Scientist: The target is 2'-deoxynucleoside 5'-phosphate N-hydrolase 1, from the PVC group: MRFFLAGIMQGSNRGDTLEEQDYRGQLTKLLNEYFQGSEIYDPLQGNEGSLGYNDETARATFVGHNQMCREVDVVVAYVPEASMGTAIEIWEAYSHGKVVISISPLARNWVIRLCSHYVCEDLAAFEAALSSQQIQQTISEQLT

The starting nanobody, numbered sequentially like the target, is: EVQLVESGGGLVQAGGSLRLSCVASGIIVEKHTMAWYRQPPGNERDWVATIQGSFTLEADSVKGRFTVSRDNAKNTLYLQMNSLEPEDTATYYCWDEKSQIWGQGTLVTVSS

A model of the two together, with the target as the first chain:
């Protein structure tokens, strides 16, 4: 099963996000634990300097990631704050029949509410939903 | 200093196969996110495939026909292209996300 970890570092602000520097590592660990044999793409790995990309590289990265969201099995979107880039990735997955699992407190946001097959408030809720098999059930129902 | 050198392009008949190679220097391919892109004549550069660790993904237009892989001992990225179609005619580029470096490209022409 192929996962895409959607979400950006909220690099300019450090409010509620101090632990968020490790969220991709935490997600990778949880997904490997509950989905053995899964393959996980982390778009931030190797792209730490993406803000300095020229337009050609930025376009290739942006288009490539959006196209990957159309082709993976599941997008796990970490959205502690609104993000236009993440919203596009969610839409690409949702509109192409891929499963979207969102981790976000933005319960009233239309992208989160309407384009997610399952919404968790935070990482703790995501872990609880994995341990209770709710995430696995959602994925199975959508991919079958 | 990062260099990516593609090879293996050429003229092939529809239904044929080619294997593209991207030999890297200045990086360790195993530790990088790398991708193949292609630019059809008169068109924009399109994503073809990505490899990151054990993760591989190919675009829907080439799924089941193209496979991305690497050889860590040779520090080389590959694109195996099977069941080639005229629509696959393009210049193919290797790309390293971390360094932002593109290869020079290798032309694939698929004749009917």
């Amino acid at each position: 099963m192929r996962f895409f970890l959607a979400g950006i570092m909220q690099g300019s602000n450090r409010g509620d996000t101090l632990e968020e520097q490790d969220y991709r590592g935490q997600l990778t660990k949880l997904l490997n634990e509950y989905f053995q044999g899964s393959e996980i793409y982390d778009p931030l790995q190797g792209n730490e300097g993406s803000l300095g990309y020229n337009d050609e590289t930025a376009r290739a990265t942006f288009v490539g990631h959006n196209q990957m969201c159309r082709e993976v099995d599941v997008v796990v979107a970490y959205v502690p704050e609104a993000s236009m880039g993440t919203a596009i990735e969610i839409w690409e997955a949702y509109s192409h029949g891929k499963v979207v699992i969102s981790i976000s407190p933005l319960a009233r946001n239309w992208v989160i509410r309407l384009c997610s097959h399952y919404v968790c408030e935070d990482l703790a809720a995501f872990e609880a939903a994995l341990s209770s098999q709710q995430i696995q059930q959602t994925i199975s129902e959508q991919l079958t | 200093e990062v260099q990516l050198v593609e090879s293996g392009g050429g003229l092939v008949q529809a239904g044929g196969s080619l294997r593209l190679s991207c030999v890297a220097s200045g990086i360790i391919v195993e530790k990088h996110t790398m991708a193949w892109y292609r630019q059809p004549p008169g068109n924009e550069r399109d994503w073809v495939a990505t490899i990151q660790g054990s993760f591989t993904l190919e675009a829907d237009s080439v799924k089941g026909r193209f496979t991305v892989s690497r050889d860590n001992a040779k520090n080389t990225l590959y694109l195996q292209m099977n069941s080639l179609e005229p629509e696959d005619t393009a210049t193919y580029y290797c790309w390293d996300e971390k360094s932002q470096i593109w290869g020079q490209g290798t032309l694939v022409t698929v004749s009917s």

Colleague: Every structure here is computed, and every verdict on binding is inferred from those models rather than measured.

Scientist: The binder's Q52, in CDR2, rests against target Y41 and Q45 and hydrogen-bonds to the backbone of D42. Can I order Q52N without worrying about losing binding?

Colleague: No, predicted binding drops, and the candidate has no reliable pose. Asparagine keeps the amide but is a carbon shorter, so it may not reach that backbone.

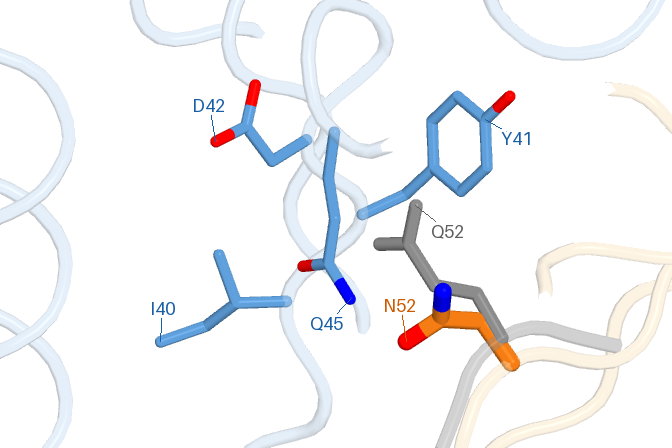
Q52N is overlaid on the template's pose, with the old side chain gray, the new one orange, and target I40, Y41, D42 and Q45 blue. These views use one predicted model apiece and draw its polar contacts as dashes; the text goes by what most predictions agree on, which may be fewer bonds.

Scientist: Binder T33, in CDR1, touches target Y41. In CDR2, S54 grazes target E39, and L57 meets R2, M68 and E71. What would you anticipate from T33V, S54R and L57P together?

Colleague: A predicted decline, with no dependable model of the complex. Proline might distort CDR2, but the three swaps can't be judged separately.

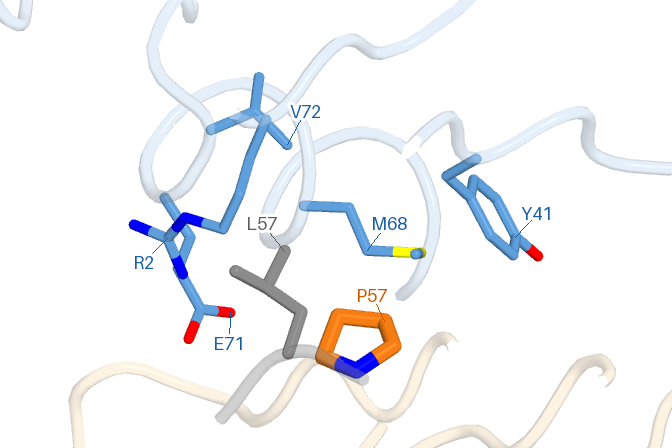
L57P is shown with target R2, M68, E71 and V72.

Scientist: F55, in the binder's CDR2, lies against target E39, I40, Y41, M68 and V72. Rate F55N: helps, hurts, or neutral?

Colleague: Hurts, by prediction, and the binder's placement becomes uncertain. A small polar amide probably can't replace a ring spanning this largely hydrophobic patch.

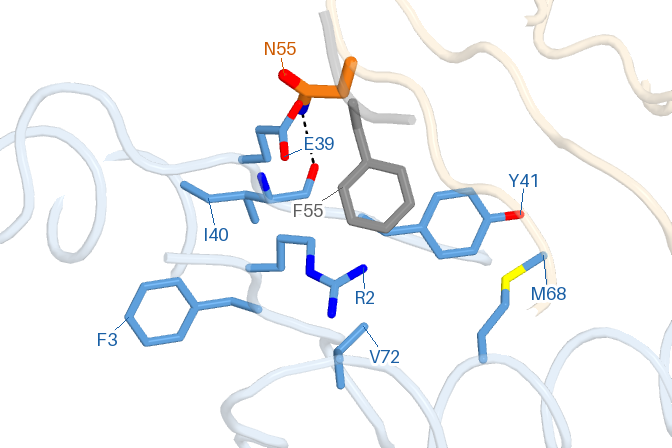
F55N is shown among target E39, I40, Y41, M68 and V72.

Scientist: Can I safely order S54G, F55L and L57Y? The old residues cover target E39 through Y41, plus R2, M68, E71 and V72.

Colleague: No, binding is expected to fall. No trustworthy pose emerges, so contacts can't tell us whether the flexible glycine, smaller leucine or bulkier tyrosine is responsible.

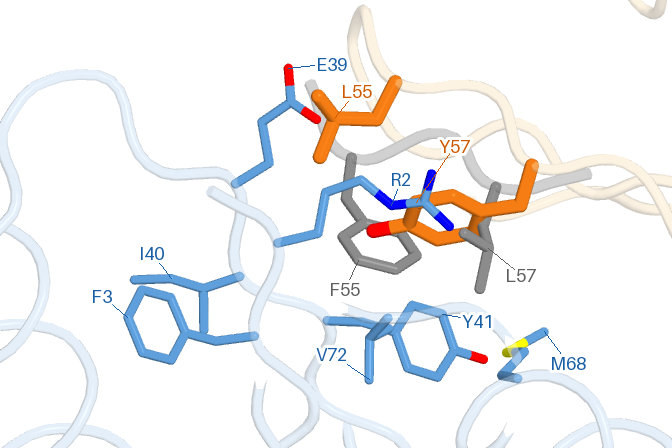
F55L and L57Y appear with target R2, E39, Y41, M68 and V72.

Scientist: Binder S54 and T56 both skim target E39, T56 also skims R2, and L57 sits against R2, M68 and E71. What do you expect from S54N, T56N and L57M?

Colleague: A predicted improvement, so this candidate becomes the template. N54 settles against target E39, N56 stays peripheral, and M57 adds target V72 to leucine's contacts, though binder F55 loses target M68. Flexible methionine may fit this surface better, but no single swap can take the credit.

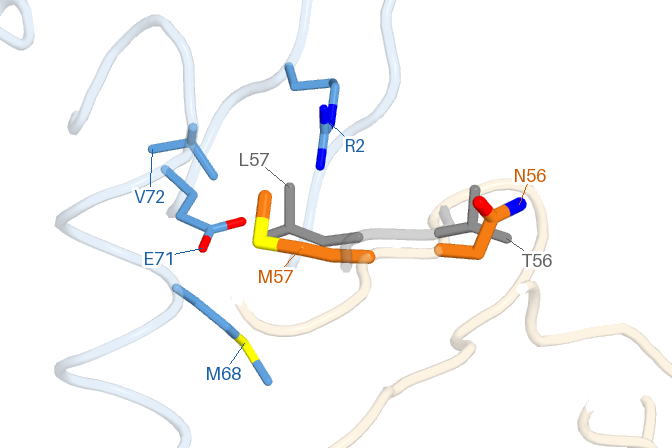
L57M and T56N appear with target R2, M68, E71 and V72.

Scientist: In this template, K98 of CDR3 only brushes target G46. How do you rate K98Q?

Colleague: Neutral in the prediction, so K98 stays. Q98 meets target L44 and binder W102 gains a hydrogen bond to target T57, while binder E97 loses its packing against target N47. These shifts may roughly cancel.

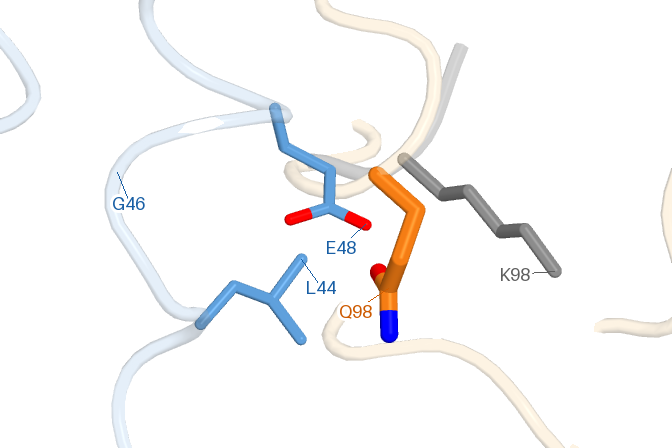
K98Q is shown near target L44, G46 and E48.

Scientist: Its CDR3 neighbour E97 leans on target N47. Can I order E97D without losing binding?

Colleague: Yes, predicted binding holds about steady, and the template keeps E97. The shorter aspartate hydrogen-bonds to target N47, apparently an even trade at the same charge.

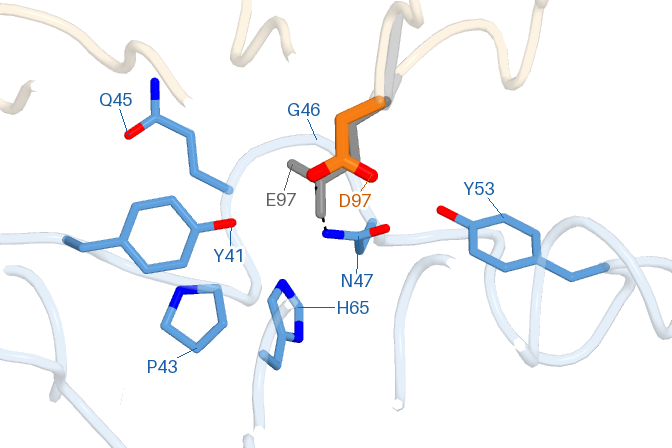
E97D is shown with target Y41, G46, N47 and Y53.

Scientist: Binder M57 contacts target R2, M68, E71 and V72. What outcome would you anticipate for M57Y?

Colleague: A steep decline in predicted binding, with no credible pose. A broad, rigid ring probably doesn't fit where leucine and methionine do. That may also have affected the earlier candidate carrying Y57.

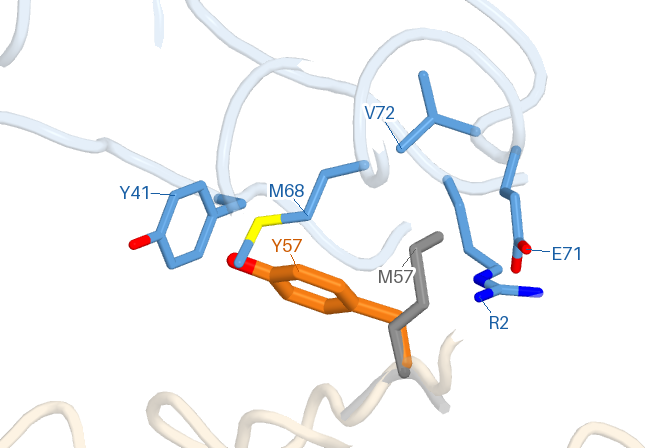
M57Y is overlaid on the template's pose beside target R2, M68, E71 and V72.

Scientist: Binder F55 now covers target E39, I40, Y41 and V72. Does F55I help, hurt, or do neither?

Colleague: It's predicted to hurt, leaving the docking unresolved. Since isoleucine and asparagine both fall short, hydrophobicity alone seems insufficient. The ring's flat shape and reach probably matter.

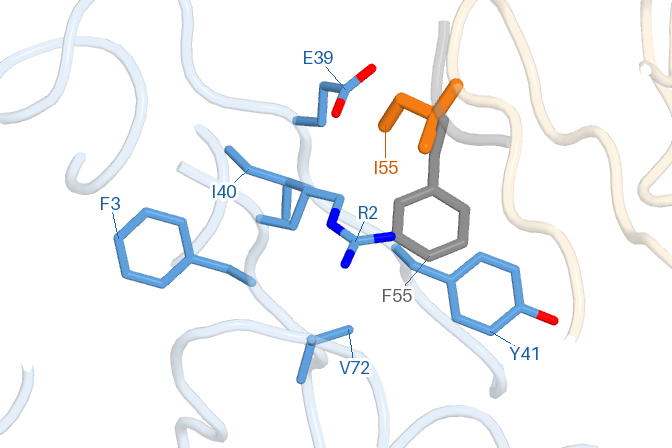
F55I appears among target E39, I40, Y41 and V72.

Scientist: In the binder's CDR2, T50 touches target M68, and N56 grazes R2 and E39. In CDR3, Q100 lies against target Y53 and T57. Is it safe to order T50R, N56G and Q100G?

Colleague: No, modelled binding weakens. R50 reaches target Y41, G64 and M68, but G56 has no consistent partner and G100 hardly meets target T57. Elsewhere, binder W47 trades target G64 for E71, and binder F55 loses target V72. Binder Q52 gains a hydrogen bond to the target's Q45 backbone, and binder W95 picks up target A60. Arginine may crowd its neighbours, or the glycines may loosen the loops.

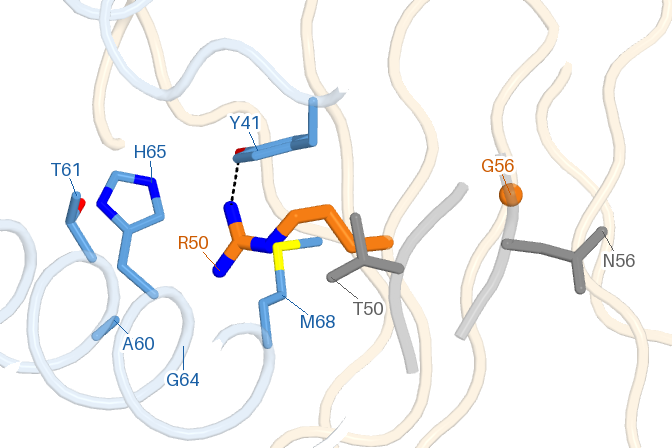
T50R and N56G are shown with target Y41, G64, H65 and M68.

Scientist: Binder Q52 touches target Y41 and D42, bonding to the latter's backbone. Binder F55 covers target E39 through Y41 and V72, and binder E97 meets target N47. What would Q52M, F55Y and E97P do?

Colleague: Predicted binding falls sharply, and no convincing complex forms in the model. Methionine lacks glutamine's hydrogen-bonding amide, tyrosine adds a hydroxyl, and proline restricts the backbone, but this candidate can't separate their effects.

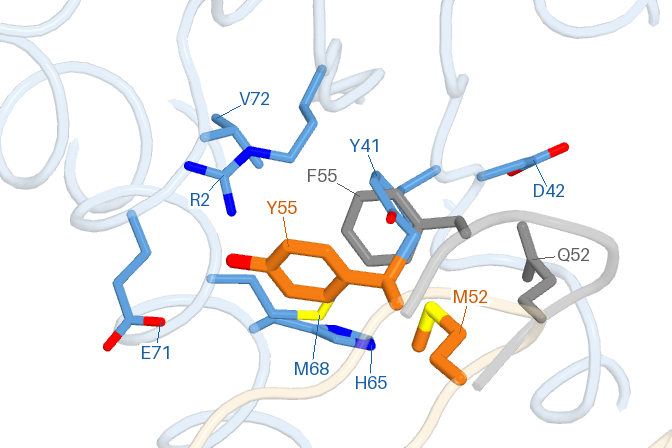
F55Y and Q52M appear with target R2, Y41, D42, M68 and V72.

Scientist: Back in CDR1, binder T33 rests on target Y41. How does T33S rate?

Colleague: It helps in the prediction and joins the template. Serine keeps the hydroxyl, drops a methyl and only just reaches Y41. The contacts don't explain the gain, though extra room beside that ring might.

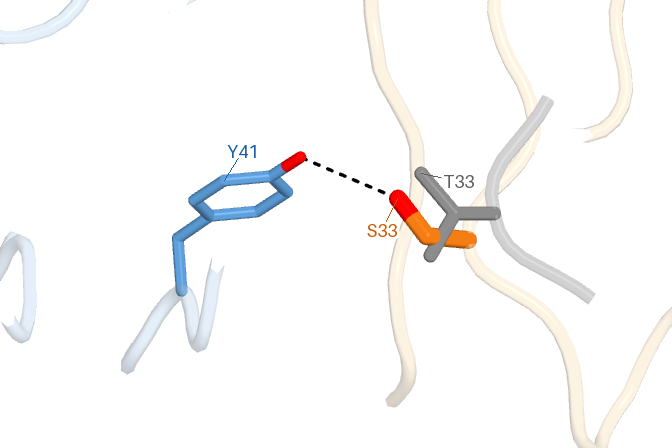
T33S is shown beside target Y41.

Scientist: Binder E97 now hydrogen-bonds to target Y41 and N47. Can I order E97P alone without sacrificing binding?

Colleague: Yes, predicted binding improves greatly, making this the template. P97 nestles against target G46 and N47. Binder F55 regains target M68 and binder W95 gains target Y53, while binder K98 loses its packing against G46. Proline may hold CDR3 in a shape that suits this target loop, outweighing the lost hydrogen bonds. So the earlier triple's decline may stem from Q52M or F55Y, although that candidate also lacks S33.

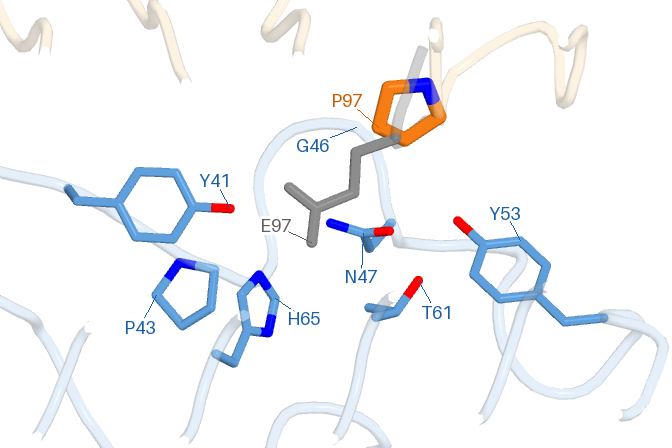
E97P appears with target Y41, G46, N47 and Y53.

Scientist: Binder K31, in CDR1, brushes target Q45. Binder M57 meets target R2, E71 and V72, and P97 sits on target G46 and N47. What do you anticipate from K31T, M57E and P97L?

Colleague: A large predicted decline, with no pose to rely on. Glutamate may repel target E71, and leucine removes proline's constraint, but neither effect is isolated.

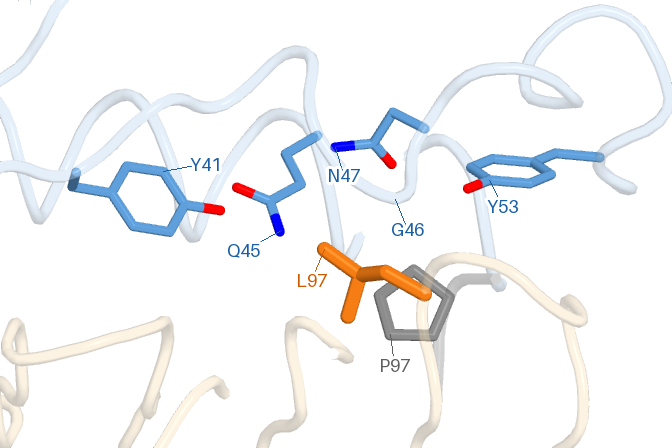
P97L is shown with target Y41, Q45, G46, N47 and Y53.

Scientist: Binder T50 currently touches target Y41. Rate T50M: helps, hurts, or neutral?

Colleague: Hurts, according to the model. M50 adds target M68, and binder Q100 bonds to the target's G49 backbone, but binder N56's backbone loses its hydrogen bond to target E39. As with arginine, a longer side chain here may nudge CDR2 out of place.

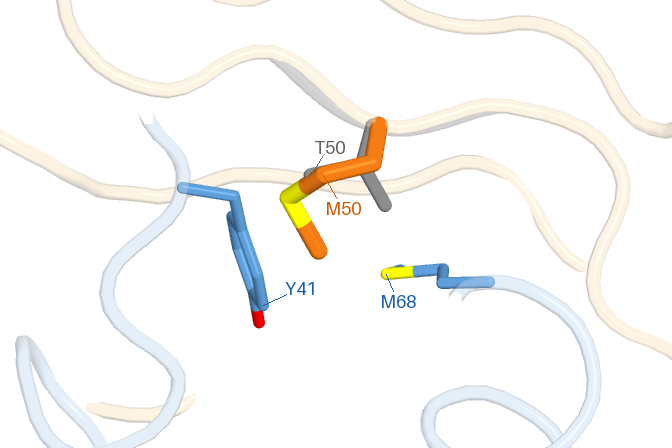
T50M is shown beside target Y41 and M68.

Scientist: Binder Q52 now lies against target Y41, D42 and Q45, still bonded to D42's backbone. Can I order Q52N on this template without worry?

Colleague: No, binding is again expected to drop. N52 loses the hydrogen bond and merely grazes target Q45, while binder F55 slips off target M68. That supports the idea that glutamine's length matters.

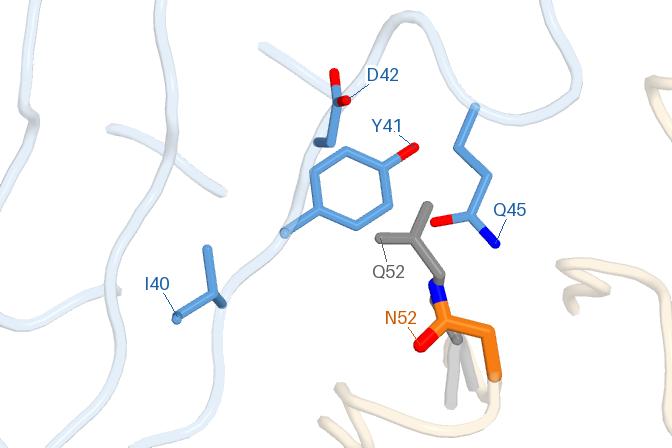
Q52N appears with target I40, Y41, D42 and Q45.

Scientist: A59, in the binder's CDR2, makes only glancing contact with target Q67 and E71. What would you expect from A59Y?

Colleague: Essentially no predicted change, so A59 stays. Y59 scarcely reaches target E71, which gains a hydrogen bond from binder S61's backbone and loses its contact with the like-charged binder D60. The ring probably lies too far out to contribute.

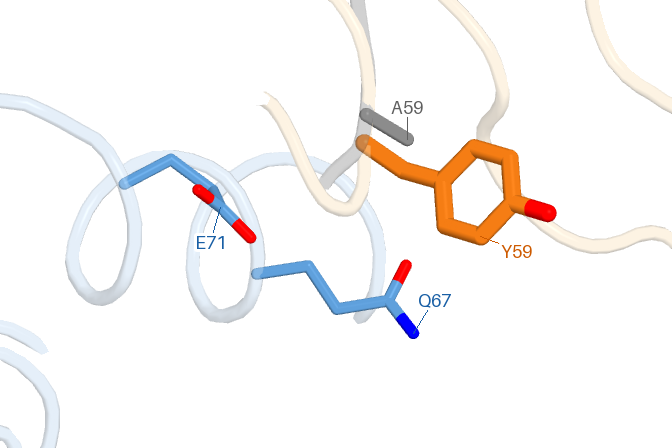
A59Y is shown near target Q67 and E71.

Scientist: Which design comes out best overall?

Colleague: The one carrying T33S, S54N, T56N, L57M and E97P, with a confidently modelled interface and far better predicted binding than the start: EVQLVESGGGLVQAGGSLRLSCVASGIIVEKHSMAWYRQPPGNERDWVATIQGNFNMEADSVKGRFTVSRDNAKNTLYLQMNSLEPEDTATYYCWDPKSQIWGQGTLVTVSS

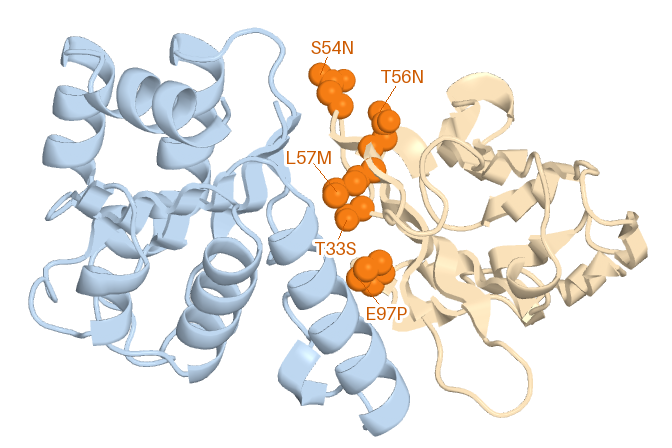
The final complex shows the target in pale blue and the binder in pale orange, with side chains that differ from the start as orange spheres.

Scientist: So what does this target want from a binder?

Colleague: In CDR2, the predictions favor a glutamine at 52, long enough to bond to the target's D42 backbone, and a phenylalanine at 55 spread over target R2, E39, I40, Y41 and M68. At 57 they favor flexible, nonpolar methionine against target R2, E71 and V72, although its gain comes jointly with N54 and N56. Beside target Y41, they prefer the binder's small S33 and T50. In CDR3, proline at 97, facing target G46 and N47, gives the largest predicted step.

The binder's framework also grips the target's helices in the model. E44 and R45 form salt bridges with target R59 and E56, respectively, while aromatic Y37, W47 and W102, along with CDR3's W95, cover target Y53, T57, A60, G64, Q67 and M68. None of those binder residues is swapped, so their importance rests on contacts alone.

The predictions argue against shortening binder Q52, replacing F55's ring, lengthening T50 or putting tyrosine at 57. Proline and glutamate at 57 are suspect too, though they appear only alongside other swaps. Binder positions 59 and 98 look more forgiving.